Nanobody candidates against the putative mRNA interferase YoeB of Cruoricaptor ignavus

The target was YoeB, a putative mRNA interferase; proteins of this family are the toxin halves of bacterial toxin-antitoxin pairs. The chain used may be one domain of the full protein. Every structure and every binding outcome below was computed by a structure prediction model; nothing was measured at the bench.

Target sequence: MGQYFIEYSKRAAKDLKSLSTSSSPAIKKKIENLLEELENHPRKGIGSPERLKYYNGEIYSRTINKKDRLVYEILESEKVIIVVQFLGHYDDK

The binder was a nanobody of 113 residues, numbered sequentially along the chain rather than by an antibody scheme.

Starting design: QVQLVESGGGLVQPGRSLRLSCAASGYSISGRKAAWYRQAPGKQRELVASISGFGVTNYADSVKGRFTISRDNGKNTVYLQMNSLKPEDTAVYYCNVNNVRYWGQGTQVTVSS

In the starting model, all three binding loops touched the target. In CDR1, Tyr27 hydrogen-bonded to and packed on target Glu7, Arg32 formed a salt bridge with Glu7 and packed on target Tyr8, Lys33 formed a salt bridge with target Glu39, and the backbone of Gly31 hydrogen-bonded to Tyr8. In CDR2, Phe54 lay among target Leu16, Leu19, Ser20, Lys28, Ile31 and Glu32, while Ser52 and Val56 met Glu32. In CDR3, the side chain of Asn98 hydrogen-bonded to the backbone of target Ile6, Asn99 packed on Glu39, Val100 on target Met1, and Arg101 on target Phe5, with a salt bridge to Glu7. The target surface was thus a greasy helical patch ringed by acidic residues, beside a strand. This design was the first incumbent, and each candidate carried its mutations on the incumbent of the moment.

1. The first candidate carried p.Phe54Leu in CDR2 and p.Asn98Val in CDR3. Phe54 filled the helical patch from Leu16 to Glu32; Asn98 held the backbone of Ile6. Predicted binding was weaker, and the incumbent stayed. The model did not settle on a reliable placement for this candidate, so no new contacts can be described. Leucine is smaller than phenylalanine and not aromatic, and valine's side chain cannot hydrogen-bond; either loss may have contributed, but the pair cannot be separated.

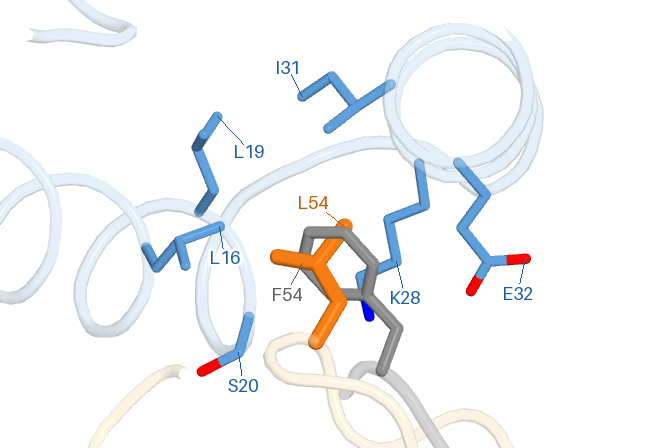
Close-up of p.Phe54Leu, with the old side chain in gray, the new one in orange and target residues Leu16, Leu19, Ser20, Lys28, Ile31 and Glu32 in blue. Only one of the repeated predictions is pictured each time, with dashes for its possible hydrogen bonds; the text goes by what most predictions agree on, which may be fewer bonds.

2. The next candidate combined p.Gly31Tyr in CDR1 with p.Val100Asn in CDR3. Gly31 offered only its backbone hydrogen bond to target Tyr8, and Val100 packed on Met1. The model rated this candidate far more likely to bind, and both mutations were carried forward in a new incumbent. Tyr31 kept the backbone bond and added packing on Leu16, Lys17 and Ser20, whereas Asn100 held no lasting contact. The backbone of Phe54 also gained a hydrogen bond to Glu32, and Val56 lost its packing there. The likely reason is the large aromatic side chain placed where glycine had none, although the share due to Asn100 is unknown.

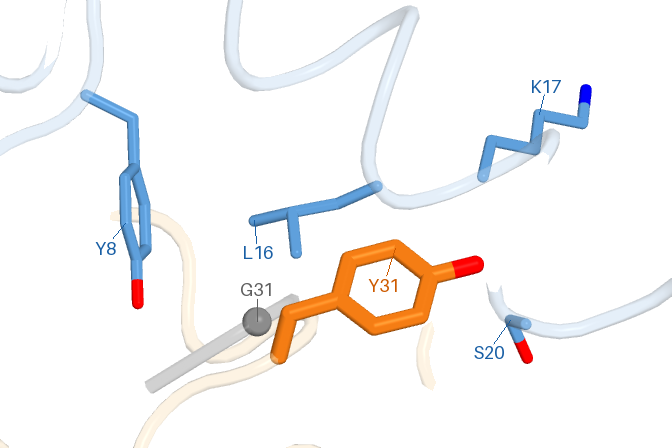
Close-up of p.Gly31Tyr beside target residues Tyr8, Leu16, Lys17 and Ser20.

3. This candidate carried p.Lys33Arg in CDR1 and p.Ser52Thr in CDR2. Lys33 formed a salt bridge with Glu39, and Ser52 hydrogen-bonded to Glu32. Predicted affinity was lower, and the incumbent was kept. Arg33 preserved the salt bridge, and Thr52 preserved the hydrogen bond while also packing on Glu32. The one recorded loss was the hydrogen bond from Tyr27 to Glu7. The local contacts therefore do not explain the result well.

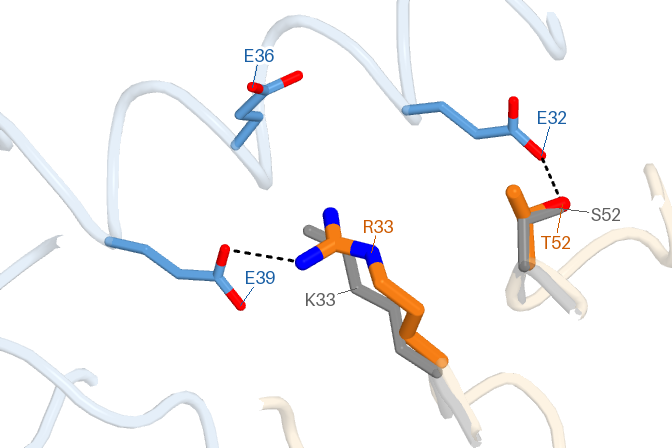
Close-up of p.Ser52Thr and p.Lys33Arg with target residues Glu32, Glu36 and Glu39.

4. p.Lys33Arg appeared again, now with p.Val56Thr in CDR2. Lys33 paired with Glu39 as before, and Val56 made only marginal contact with Glu32. By the model, this candidate was less likely to bind, so the incumbent stood. Arg33 had no stable partner on the target, Thr56 remained marginal, and the backbone hydrogen bond from Phe54 to Glu32 disappeared. Loss of the charge pair with Glu39 is a plausible cause: arginine carries the same charge as lysine, but its bulkier end group did not settle there.

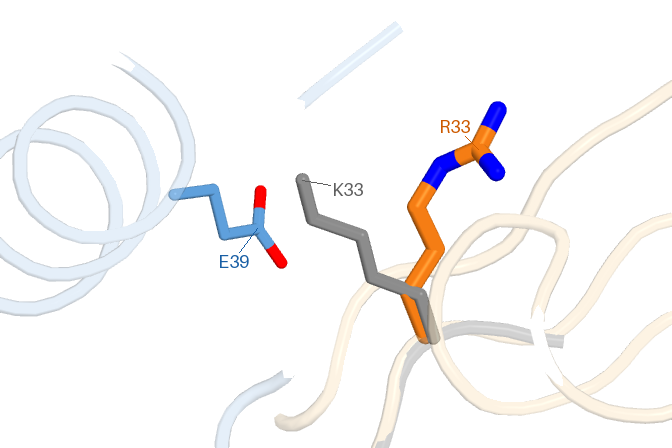
Close-up of p.Lys33Arg with target residue Glu39.

5. Two neighbors in CDR2 changed together: p.Ser52Thr and p.Gly53Leu. Ser52 hydrogen-bonded to Glu32, while Gly53, lacking a side chain, only grazed that residue. Predicted binding was stronger, and both mutations entered the new incumbent. Thr52 kept the hydrogen bond and packed on Glu32; Leu53 packed on Glu32 and target Leu35. The backbone hydrogen bond from Phe54 to Glu32 was lost, evidently without canceling the gain. Added nonpolar surface against the helix probably helped, though the two mutations were not tested apart.

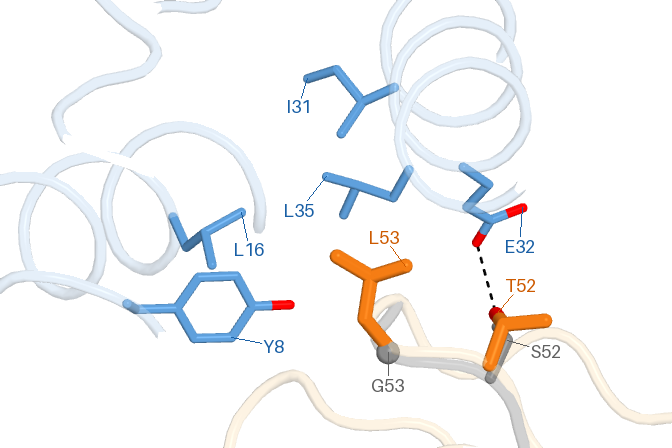
Close-up of p.Gly53Leu and p.Ser52Thr with target residues Tyr8, Leu16, Ile31, Glu32 and Leu35.

6. On this incumbent came p.Lys33Arg and p.Asn98Val. Lys33 held Glu39 by charge, and the Asn98 side chain hydrogen-bonded to the Ile6 backbone. Predicted affinity was far lower, and neither mutation was kept. Arg33 found no steady contact, and Val98 packed on Phe5 instead of bonding to Ile6. Tyr27 and binder Tyr102 also turned to Phe5, while Tyr27 lost its hydrogen bond to Glu7 and Arg101 its salt bridge there. Packing on Phe5 seems not to have repaid the lost polar contacts.

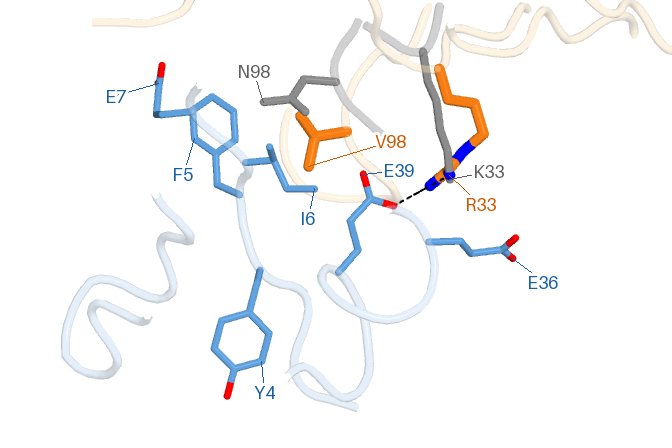
Close-up of p.Asn98Val and p.Lys33Arg with target residues Tyr4, Phe5, Ile6, Glu7, Glu36 and Glu39.

7. This candidate paired p.Arg32Gln in CDR1 with p.Asn58Ser in CDR2. Arg32 formed its salt bridge with Glu7 and packed on Tyr8; Asn58 had no steady contact. The model predicted weaker binding, leaving the incumbent in place. Gln32 hydrogen-bonded to the backbone of Ile6, and Ser58 was as idle as Asn58 had been. Tyr27 lost both its contacts with Glu7, and Tyr31 its packing on Ser20, while Leu53 gained packing on Leu16. Glutamine is neutral, so the missing charge opposite Glu7 is the likeliest cause.

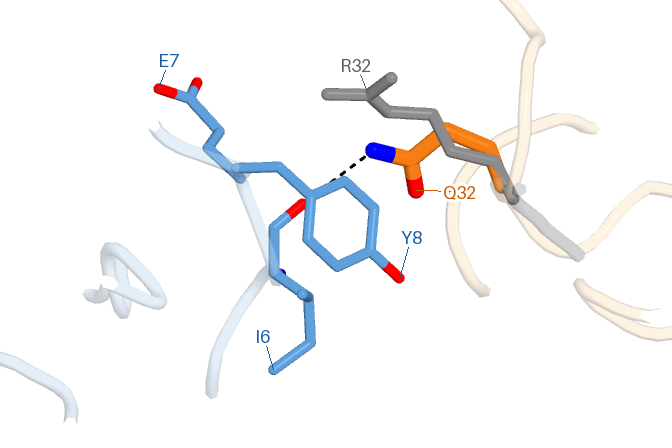
Close-up of p.Arg32Gln with target residues Ile6, Glu7 and Tyr8.

8. p.Arg32Gln returned, this time with p.Asn98Val. Arg32 made the same contacts with Glu7 and Tyr8, and Asn98 the same hydrogen bond to the Ile6 backbone. This candidate was far less likely to bind, by the model, and was set aside. Gln32 still packed on Tyr8 but no longer engaged Glu7, and Val98 packed on Phe5. Tyr27 again lost its hold on Glu7. The candidate had given up both a charge pair and a side-chain hydrogen bond, which fits the size of the drop.

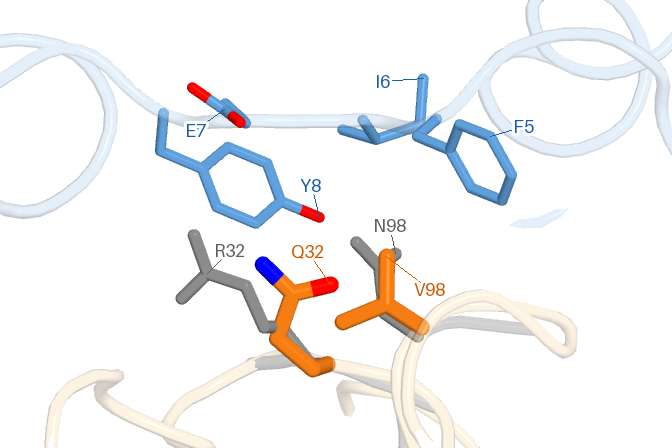
Close-up of p.Arg32Gln and p.Asn98Val with target residues Phe5, Ile6, Glu7 and Tyr8.

9. Two CDR1 positions changed: p.Ser30Trp and p.Lys33Arg. Ser30 lay at the margin of Tyr8, and Lys33 paired with Glu39. Predicted binding was much weaker, and the incumbent remained. Neither Trp30 nor Arg33 made a lasting contact, although Leu53 gained packing on Leu16 and Arg101 on Glu7. The lost salt bridge may explain part of this; the bulky tryptophan found no place on the target, but its own effect cannot be isolated.

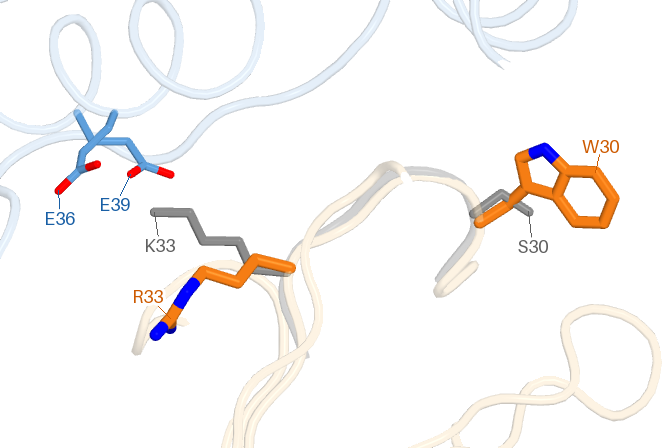
Close-up of p.Lys33Arg and p.Ser30Trp with target residues Glu36 and Glu39.

10. The mutations here were p.Arg32Lys and p.Val56Thr. Arg32 bridged to Glu7 and packed on Tyr8; Val56 was marginal at Glu32. Predicted affinity was essentially unchanged, and the incumbent was retained. Lys32 kept the salt bridge and packed on both Glu7 and Tyr8, and Thr56 was as marginal as valine. Asn99 lost its hydrogen bond to and packing on Glu39. Keeping a positive charge opposite Glu7 probably accounts for the near tie.

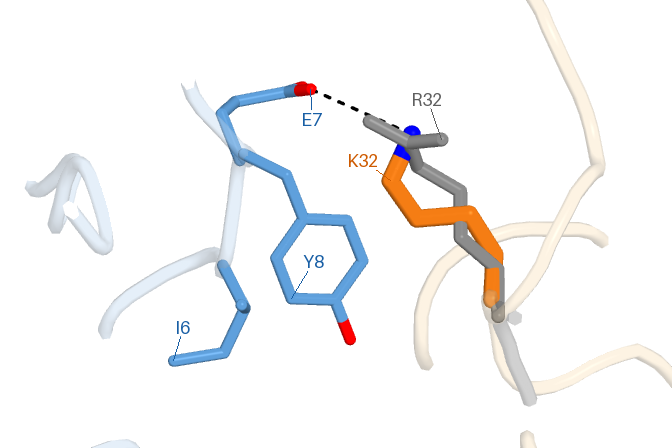
Close-up of p.Arg32Lys with target residues Ile6, Glu7 and Tyr8.

11. Neighboring CDR1 residues changed in p.Tyr31Ser and p.Arg32Asn. Tyr31 packed on Leu16, Lys17 and Ser20 and hydrogen-bonded to Tyr8 through its backbone; Arg32 held Glu7 and Tyr8. The model made this candidate far less likely to bind, and the incumbent stayed. Ser31 reached only Tyr8, Asn32 had slight contact with Ile6 and Tyr8, and Tyr27 lost Glu7. Leu53 gained packing on Leu16. Small, neutral side chains had replaced a large aromatic one and a charged one, a likely reason for the fall.

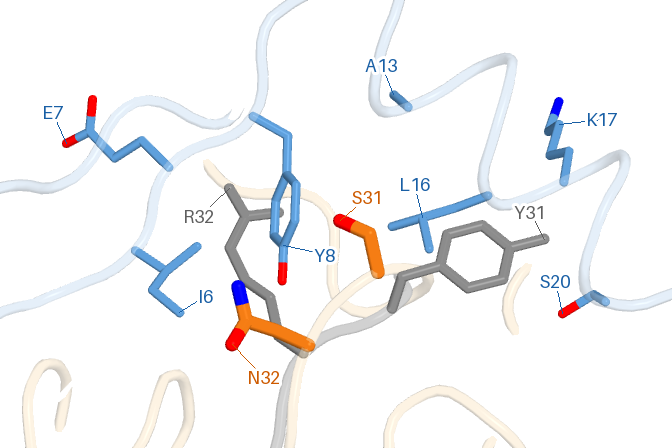
Close-up of p.Tyr31Ser and p.Arg32Asn with target residues Ile6, Glu7, Tyr8, Ala13, Leu16, Lys17 and Ser20.

12. This candidate carried p.Tyr27Arg and p.Tyr31Phe. Tyr27 hydrogen-bonded to and packed on Glu7, and Tyr31 sat against Leu16, Lys17 and Ser20. Predicted affinity was far lower; neither mutation was adopted. Yet Arg27 formed a salt bridge with Glu7 and packed on Phe5, and Phe31 kept the backbone bond and packed on Tyr8, target Ala13, Leu16 and Lys17. The losses lay elsewhere: Arg32 left Tyr8, Lys33 lost its salt bridge with Glu39, and Asn99 its packing there. Those losses may matter, but the contacts do not show which mutation caused them.

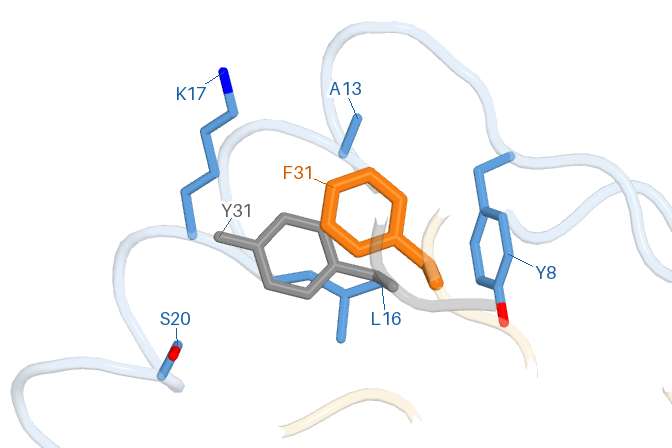
Close-up of p.Tyr31Phe with target residues Tyr8, Ala13, Leu16, Lys17 and Ser20.

13. Two aromatic residues came in with p.Ser30Phe and p.Asn98Trp. Ser30 was marginal at Tyr8, and Asn98 hydrogen-bonded to the Ile6 backbone. Much weaker binding was predicted, and the incumbent held. Phe30 had no steady contact, and Trp98 packed on Phe5 without the bond to Ile6. Tyr27 lost Glu7 and Lys33 lost Glu39, while Leu53 gained Leu16. The bulk of tryptophan in place of a small polar residue may have disturbed the surrounding contacts.

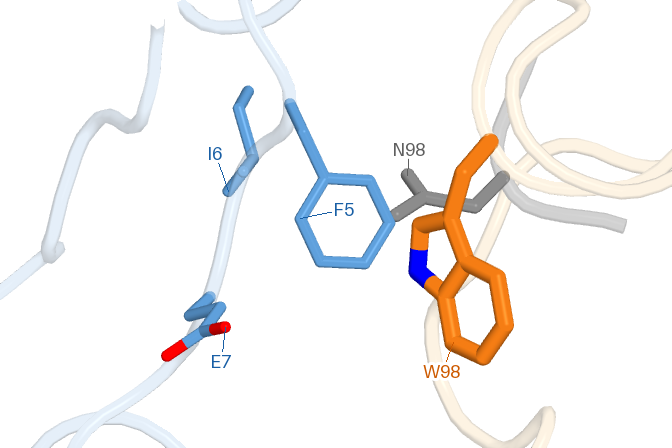
Close-up of p.Asn98Trp with target residues Phe5, Ile6 and Glu7.

14. p.Tyr31Ile was joined by p.Arg101Ser in CDR3. Tyr31 had its packing on the helix and its backbone bond to Tyr8; Arg101 packed on Phe5 and bridged to Glu7. By the model, binding was far less likely, and the incumbent was unchanged. The whole binder shifted on the target. Ile31 packed on Tyr8 and Ala13, Ser101 touched nothing steadily, Tyr27 traded Glu7 for Phe5, and Leu53 traded Glu32 for Leu16. Losing the charge at position 101 is one plausible cause, and losing the aromatic ring at 31 another.

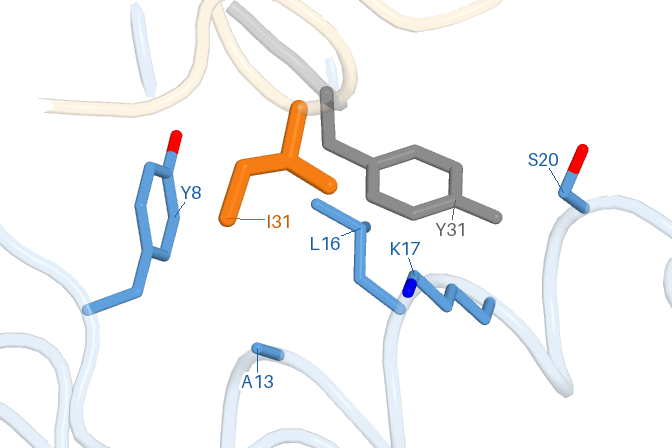
Close-up of p.Tyr31Ile with target residues Tyr8, Ala13, Leu16, Lys17 and Ser20.

15. The pair here was p.Lys33Tyr and p.Val56Pro. Lys33 formed the salt bridge with Glu39, and Val56 was marginal at Glu32. Predicted binding was far weaker, so the incumbent was kept. Tyr33 made no lasting contact, Pro56 was still marginal, and Thr52 lost its packing on Glu32, while Asn100 gained packing on Met1. Tyrosine carries no positive charge to pair with Glu39, which probably contributed.

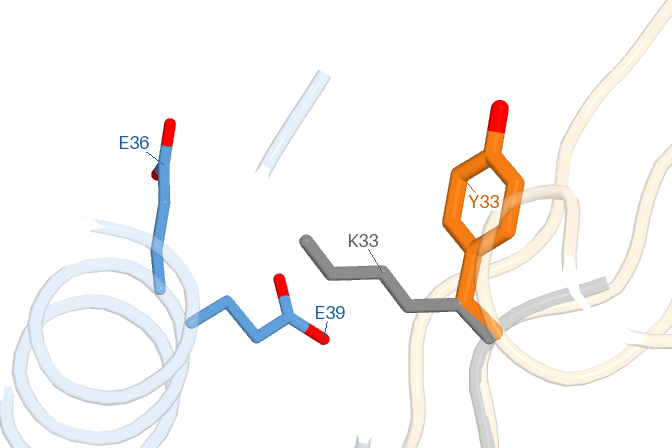
Close-up of p.Lys33Tyr with target residues Glu36 and Glu39.

16. The last candidate carried p.Thr52Ser and p.Val56Glu, both in CDR2. Thr52 hydrogen-bonded to and packed on Glu32, with Val56 at its margin. Predicted affinity was lower, and the incumbent stood. Ser52 kept the hydrogen bond but not the packing, and Glu56 placed a negative charge close to that of Glu32. Tyr31 gained a hydrogen bond to Ser20 and Asn100 packing on Met1. Repulsion between the two acids is the likeliest reason.

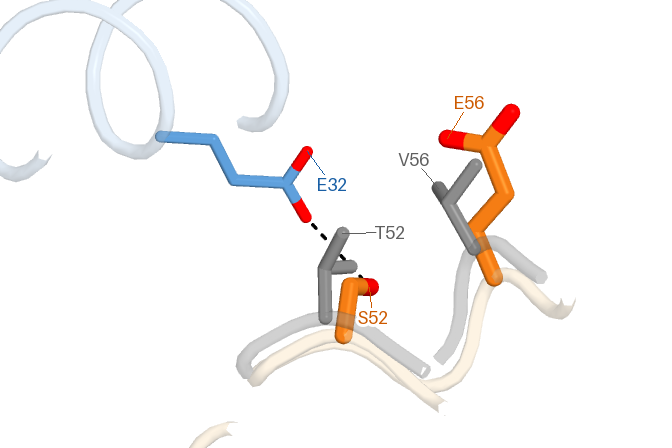
Close-up of p.Thr52Ser and p.Val56Glu with target residue Glu32.

The overall best was therefore the fifth candidate, carrying p.Gly31Tyr, p.Ser52Thr, p.Gly53Leu and p.Val100Asn. Its predicted binding was far stronger than that of the starting design, and the model placed its interface with moderate confidence.

Final design: QVQLVESGGGLVQPGRSLRLSCAASGYSISYRKAAWYRQAPGKQRELVASITLFGVTNYADSVKGRFTISRDNGKNTVYLQMNSLKPEDTAVYYCNVNNNRYWGQGTQVTVSS

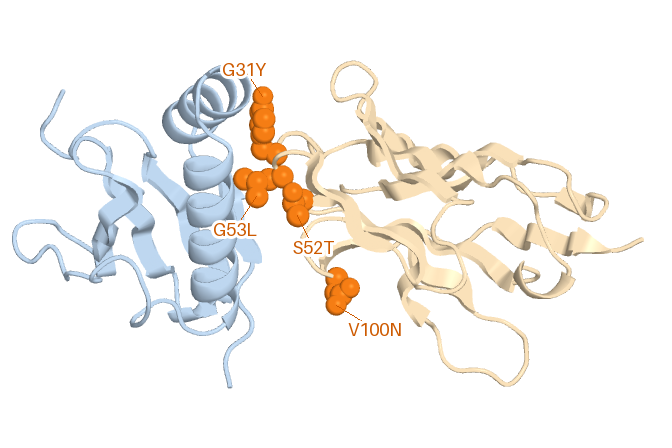
The whole final complex, with the target in pale blue, the binder in pale orange and the side chains that differ from the start as orange spheres.

What this target wants from a binder, so far as the predictions show, is positive charge facing its acids and nonpolar bulk against its helices. Position 32 favored a positive side chain opposite Glu7: lysine roughly matched arginine, while neutral glutamine and asparagine accompanied weaker predictions. Position 33 favored lysine facing Glu39; arginine fared worse in every pairing, though never tested alone, and tyrosine did no better. Arg101 also served Glu7, but its replacement was tried only alongside a change at 31.

Against the helices, the predictions favored tyrosine at 31. Serine, isoleucine and phenylalanine all came with large losses, each beside a second mutation, and phenylalanine kept much of the packing, so shape alone is not a full account. Phe54 filled the central patch, and Leu53 added contact with Leu35. Threonine at 52 suited Glu32 in the best design, but it also appeared in a weaker candidate.

Asn98 is best left as a small polar residue able to reach the Ile6 backbone; valine and tryptophan packed on Phe5 instead, always in weaker candidates. Tyr27 is worth keeping for Glu7, with the caution that its one replacement came in a pair. Large aromatic residues at 30 found no footing, and an acid at 56, close to Glu32, is best avoided. The benefit of Asn100 remains unproven, since it arrived together with Tyr31 and made no steady contact in the best design.